# Substitutions in a minibinder against an AbiV family protein

The target, an AbiV family abortive infection protein from Katanobacteria: MELETCCITNARNLLKEAERMLKRKKYALATFFAITSLEESQKLGLLNMYGAKHITNKEFNEYWTQHVTKYRVPEARMRVVIDTKTNPEMKLVLGSKEEAKKIFDERNNCLYADFSENTIISPQKIKVTTAIDYINRANKELRSAIMLKTLADKVRKHLRSS

The starting minibinder: YTEEEIDKLFRVMFFLLFRLAKEIVNYMEDTGRPEEFPELIRIVSELVDELFERVDKMRKEAKKEKQ

Computed backbone of the complex, before any changes:
């Protein structure tokens, strides 16, 4: 079974569970499933970035194993770097570490009661607006991943058959 | 194309594809039409197929002019 297909299927199933939890007013679980779904969609992005040789094997293995790095993928950009002595290069620039940490912290807040800076952190305090926001973000990332795979597969097939 | 040429071309094209995929989905989300995603992906797929058919036709015509 192709790993890309597994990632899409898992992301879709997790998002369905997030939507079911939202309807049941289980906002922490809805948020957790949505963030997990978003992470699976980002794995598809990483697979394609690696296949297109925009990240090294070392970078791929690091990004694949770390939650925070995967949360930087939704805002990733490709930039052209121009040097007067070399050909132009395209480089992947990952998204903000600070925004990624916010996602990671929210994921943990969905699971654990905690106490930080005189504030109680509890899954029971996760709001419906947070759950909806992450479900929307997960849906957007899933659709982006599917679109990217479709386009990349067609281009790759064309180049190899030409 | 050689394997090296294919790798170089795909690397450049992936840059454009990565940006294009995000912009298409962003546009769909901004206009409130997420239900249309299956039809949108089908349409984009057909346009890419048509584009490549036209490119292949142009390449065949260029070869005939060299011969």

The binder's two helices lie against a target helix that runs through Lys140, Met147, Leu151 and Val155. Its first helix also reaches the target's loops around Lys53 and Pro74. All structures and binding changes here are computer predictions, untested in the lab.

Each mutant is made from, and compared with, the best design so far. Substituted residues belong to the binder, and the partners they touch belong to the target.

## I6V/K22R/E29V/I41K

Problem: Ile6 touches Leu159 and Arg160, and Ile41 touches Ile146, Met147 and Thr150. Lys22 hydrogen-bonds to Pro74's backbone and forms a salt bridge with Glu141, while Glu29 pairs with Arg143. What does replacing all four do?

Solution: The mutant comes out ahead in the prediction and is carried forward. The pose shifts: Arg22 keeps the lysine's contacts, Val29 meets Lys140, Lys41 retains only Met147, and Val6 loses steady contact. The binder's Phe14 gains Leu151 and Val155, which may help, but no single substitution can take the credit.

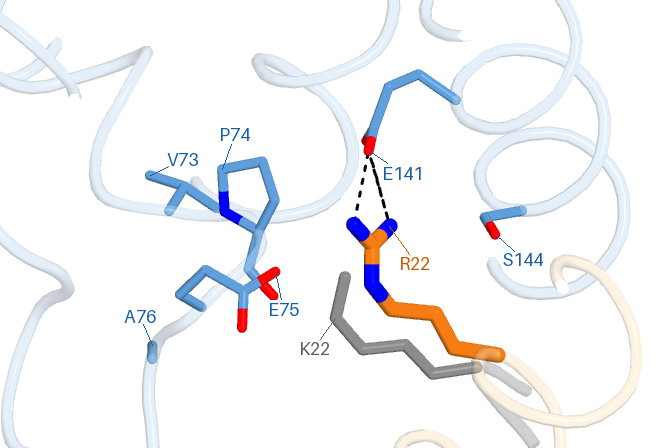
K22R near the target's Pro74 and Glu141, with the old side chain gray, the new one orange and target residues blue. Dashes in these pictures mark polar contacts in a single prediction; only those that persist from model to model count as bonds in the text.

## R11L/V12I/F14L/F37E

Problem: Arg11 hydrogen-bonds to Ala52's backbone, and Val12 touches Met90. Phe14 lies against Leu148, Leu151 and Val155, and Phe37 against Arg143, Ile146 and Met147. How does this set fare?

Solution: It comes out far behind in the prediction, with no reliable placement. Removing two aromatic rings and putting a charge beside Ile146 and Met147 may cost too much hydrophobic contact.

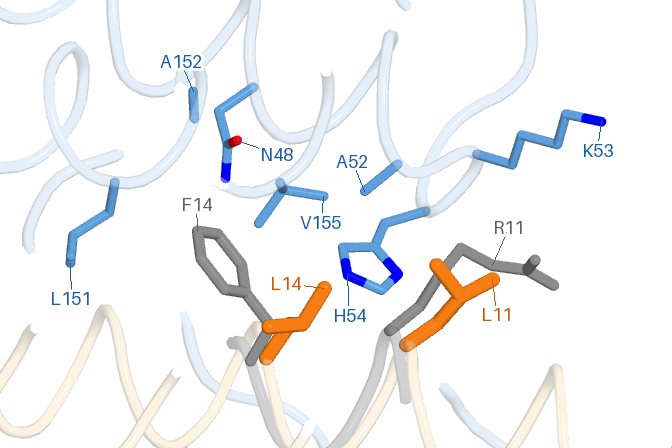
F14L and R11L near the target's Ala52, Lys53, Leu151 and Val155.

## F10Q

Problem: Phe10 rests on Val155. What happens with a polar amide there?

Solution: The prediction puts this mutant behind. Gln10 has no lasting partner, suggesting that the valine is better covered by a nonpolar side chain.

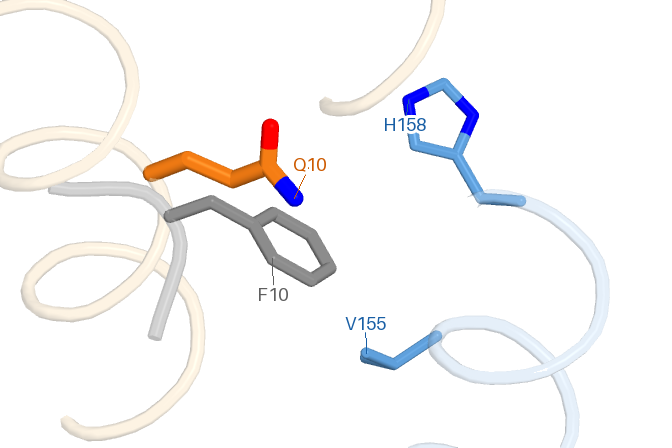
F10Q beside the target's Val155 and His158.

## F10D/R22K/N26K/F37R

Problem: Phe10 covers Val155, Arg22 engages Pro74 and Glu141, Asn26 touches Lys140, and Phe37 meets Arg143, Ile146 and Met147. What follows when all four receive charged replacements?

Solution: The mutant falls far behind, and no dependable complex is predicted. Lysine made the same contacts at position 22 in the starting design, so suspicion falls on the lost rings and the positive charges added near Lys140 and Arg143.

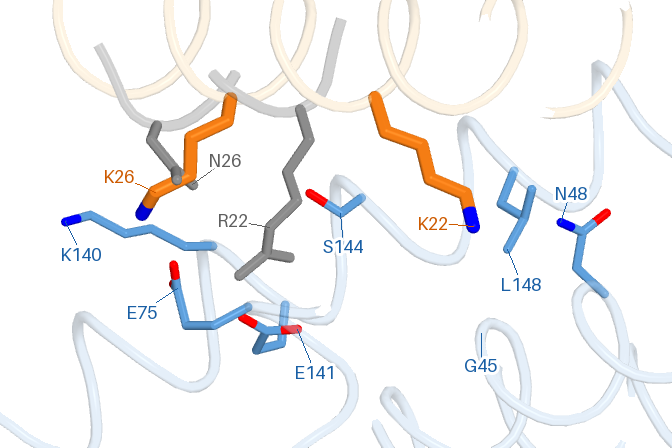
R22K and N26K, laid onto the earlier design's pose, near the target's Lys140 and Glu141.

## R22Q/F37W/V44F/S45L

Problem: Arg22 pairs with Glu141, Phe37 and Val44 share Met147, and Ser45 hydrogen-bonds to Lys154. What comes of a neutral residue at 22 and larger ones at the other three?

Solution: This combination ends far behind in the prediction, its position uncertain. Glutamine cannot form the salt bridge, and the added bulk may crowd the target helix.

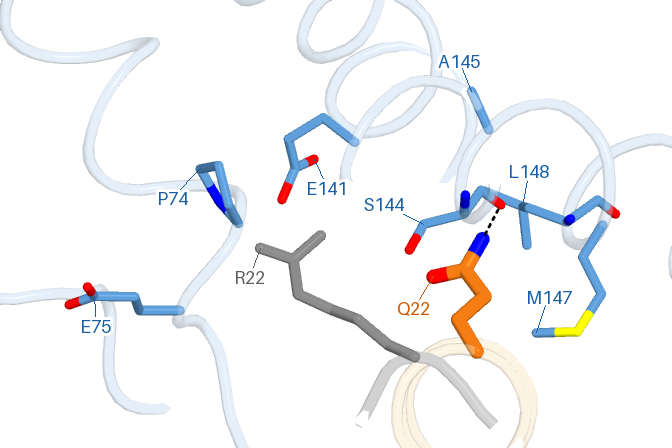
R22Q near the target's Pro74, Glu75 and Glu141.

## A21V

Problem: Ala21 only grazes Met147. What do two more carbons do?

Solution: The mutant comes out behind in the prediction. Val21 does contact Met147, but the binder's Phe18 loses Ser144 and Met147 while gaining Leu151. The branched side chain may disturb its neighbour's fit.

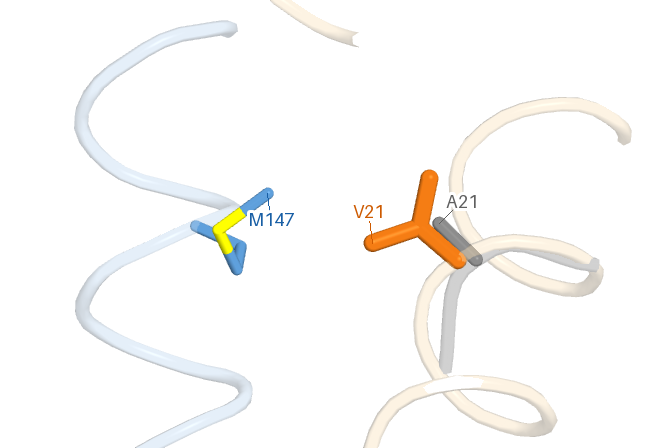
A21V beside the target's Met147.

## V25W

Problem: Val25 sits against Arg143. How does tryptophan compare?

Solution: It lands far behind, and the prediction finds no settled binding mode. Tryptophan can stack on arginine, but there is probably too little room here.

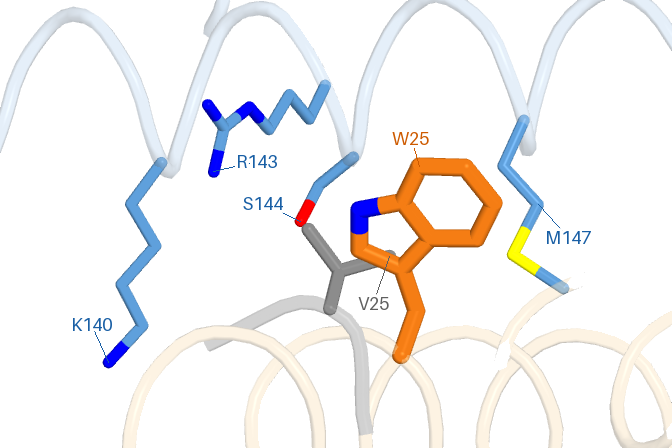
V25W among the target's Lys140, Arg143, Ser144 and Met147.

## V12Y

Problem: Val12 touches Met90 on a target strand. What does tyrosine change?

Solution: The two designs come out about level in the prediction, and valine stays. Tyr12 adds Met78 and Val80, while the binder's Phe18 loses Met147. There seems to be room for a ring, but no net benefit.

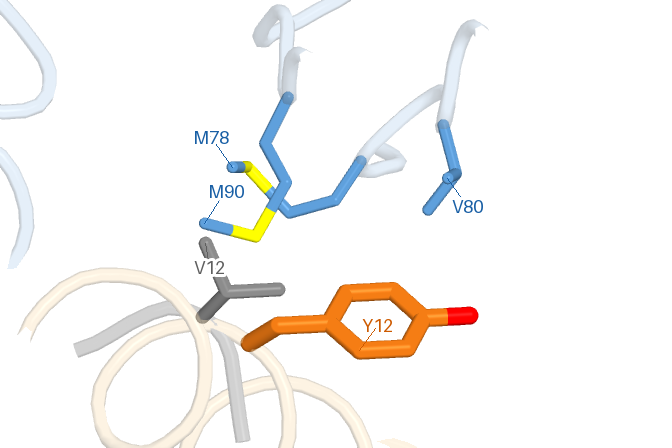
V12Y near the target's Met78, Val80 and Met90.

## F18Y/N26E/D30W/V44L

Problem: Phe18 contacts Ser144, Met147 and Leu148, and Val44 contacts Met147 and Leu151. Asn26 touches Lys140, with which Asp30 forms a salt bridge. Where does this mutant rank?

Solution: The prediction leaves it far behind, without a trustworthy pose. The lost salt bridge, an added hydroxyl or crowding at position 44 could each contribute.

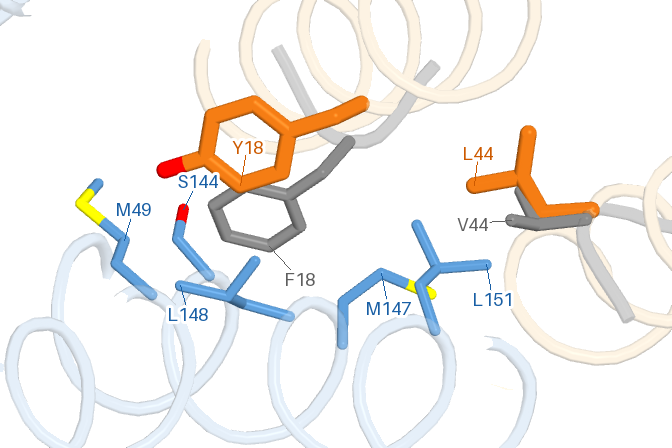
F18Y and V44L near the target's Met147, Leu148 and Leu151.

## F52L

Problem: Phe52 lies against Lys154, Val155 and His158. What is the effect of leucine?

Solution: The mutant comes out far ahead in the prediction and becomes the best design so far. Leu52 keeps Val155 and His158, and close packing on Lys154 passes from the binder's Ser45 to its Asp49. A smaller hydrophobic side chain may let the second helix settle better, though these modest changes hardly explain so large a gain.

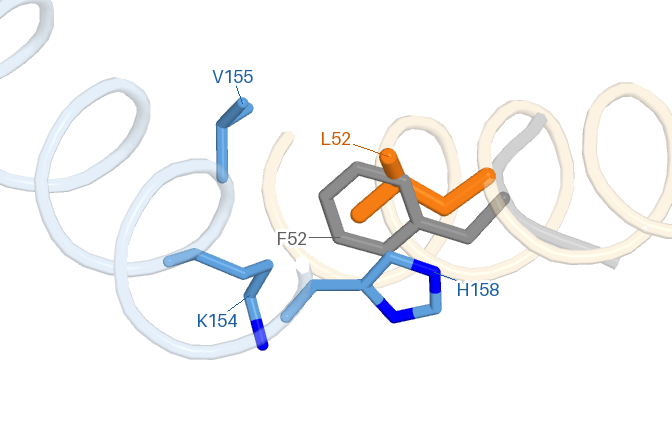
F52L beside the target's Lys154, Val155 and His158.

## F37L/V44A/S45G/K66E

Problem: Phe37 covers Arg143, Ile146 and Met147, and Val44 covers Met147 and Leu151. Ser45 brushes Leu151 and Lys154, while Lys66 has no steady partner. What do three smaller residues and a charge reversal do?

Solution: Together they come out behind in the prediction. Leu37 only skims Arg143 and Met147, Ala44 retains just Leu151, and contacts at 45 and 66 are unchanged. Thinner packing around Met147 is a plausible cause, and glycine may also loosen the helix.

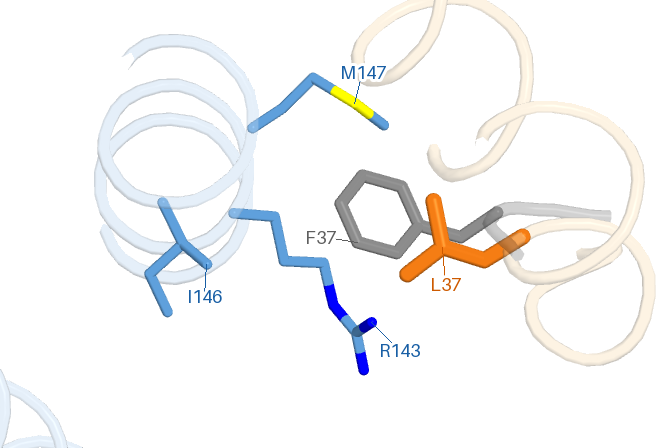
F37L near the target's Arg143, Ile146 and Met147.

## R11Q

Problem: Arg11 hydrogen-bonds to Ala52's backbone but sits near the positive Lys53. How does neutral glutamine fare?

Solution: The prediction is roughly a tie, so arginine remains. Gln11 lightly touches Ala52, His54 and Met90. Relief from charge repulsion may offset the lost hydrogen bond.

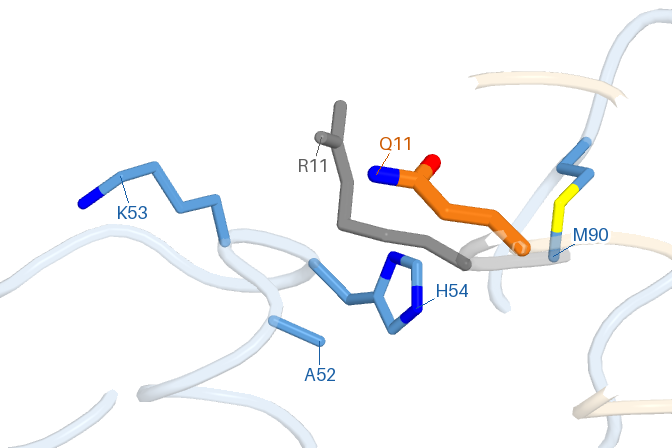
R11Q near the target's Ala52, Lys53, His54 and Met90.

## V29A

Problem: Val29 rests against Lys140. What happens when it becomes alanine?

Solution: This mutant drops far behind in the prediction. Ala29 still touches Lys140, so local contacts do not explain the result. Farther away, the binder's Phe14 trades Leu148 and Leu151 for Asn48 and Ala52, suggesting that the helix sits differently.

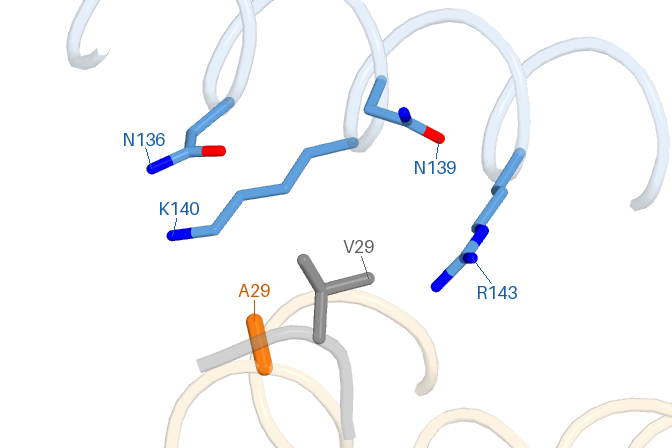
V29A near the target's Asn139, Lys140 and Arg143.

## F10W/F14M/F18Y/L52M

Problem: Phe10, Phe14 and Leu52 all touch Val155, while Phe14 and Phe18 share Leu148. What results from these four chemically similar replacements?

Solution: They come out far behind in the prediction. Trp10 adds Leu159 and Met52 adds Lys154, but Met14 makes only glancing contacts. Tyr18 leaves Ser144 and Met147, touching Gly45 and Leu148 and hydrogen-bonding to Val73's backbone. Weaker central packing probably outweighs the additions.

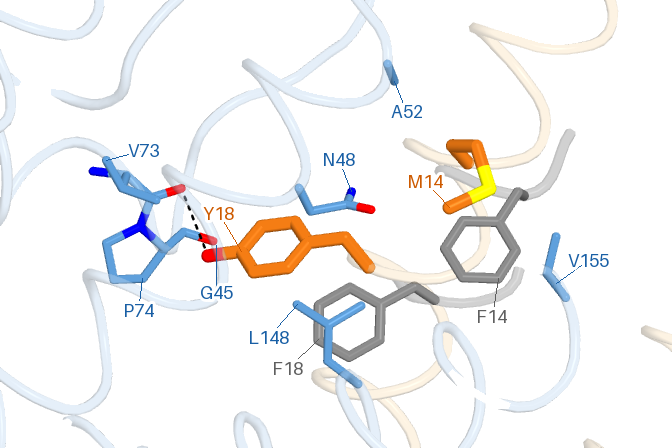
F18Y and F14M near the target's Asn48, Val73, Leu148 and Val155.

## R22Y

Problem: Arg22 links Pro74's backbone and Glu141. How does tyrosine do in its place?

Solution: The prediction places it far behind and cannot dock it reliably. Tyrosine can donate a hydrogen bond, but it lacks the charge and flexibility that likely let arginine or lysine reach both partners.

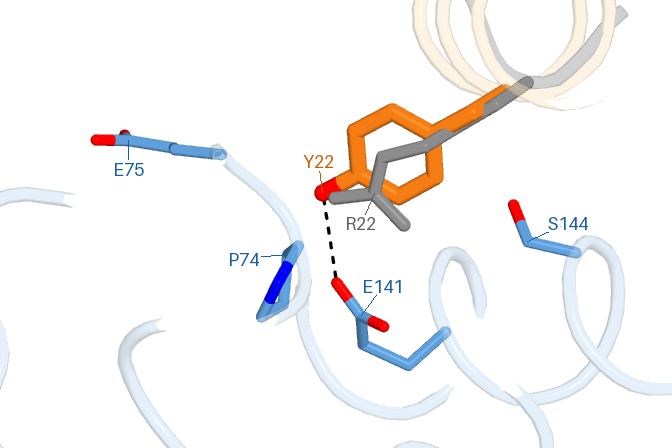
R22Y near the target's Pro74, Glu75, Glu141 and Ser144.

## F18R

Problem: Phe18 nestles against Ser144, Met147 and Leu148. What does arginine do here?

Solution: The mutant comes out behind in the prediction. Arg18 keeps only Leu148, a contact the binder's Phe14 now loses. A flexible, charged side chain seems a poor match for this largely nonpolar patch.

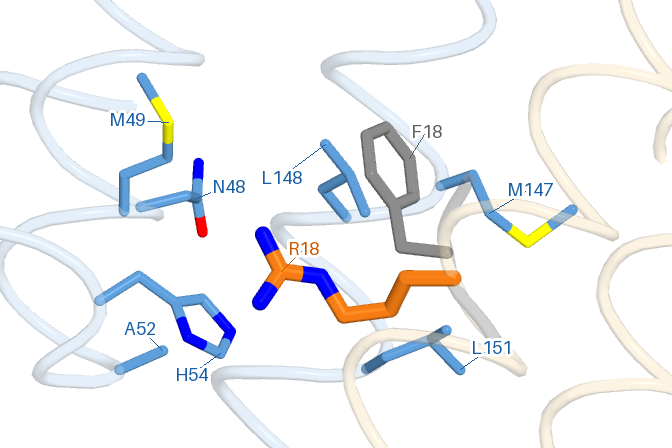
F18R near the target's Met147, Leu148 and Leu151.

## The final design

The best design overall carries I6V/K22R/E29V/I41K/F52L: YTEEEVDKLFRVMFFLLFRLAREIVNYMVDTGRPEEFPELKRIVSELVDELLERVDKMRKEAKKEKQ

It comes out far ahead of the starting design, with a confidently predicted interface.

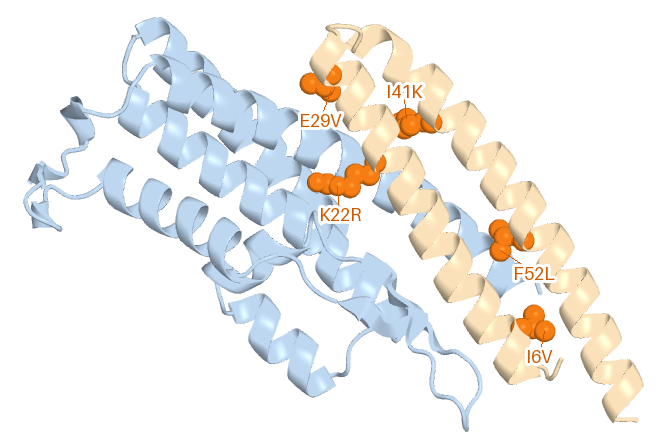
The final complex, with the target pale blue, the binder pale orange and side chains that differ from the start as orange spheres.

## What this target wants

The predictions favor hydrophobic cover along the target's Met147, Leu148, Leu151 and Val155. The binder supplies it through Phe10, Phe14 and Phe18 on one helix and Phe37, Val44 and Leu52 on the other. Leucine over phenylalanine at 52 is the clearest single gain, while the evidence for 14, 37 and 44 comes only from combined substitutions.

Around that core, the predictions favor a long, positive side chain at binder position 22 to reach the target's Pro74 and Glu141, and valine over alanine at 29. The modelled salt bridges from Asp30 and Asp49 to the target's Lys140 and Lys154 are never tested alone. Binder positions 11 and 12 tolerate glutamine and tyrosine, respectively.

The changes to avoid, as predicted, are polar or charged replacements for the binder's Phe10 and Phe18, extra bulk at Ala21 and Val25, and tyrosine at 22.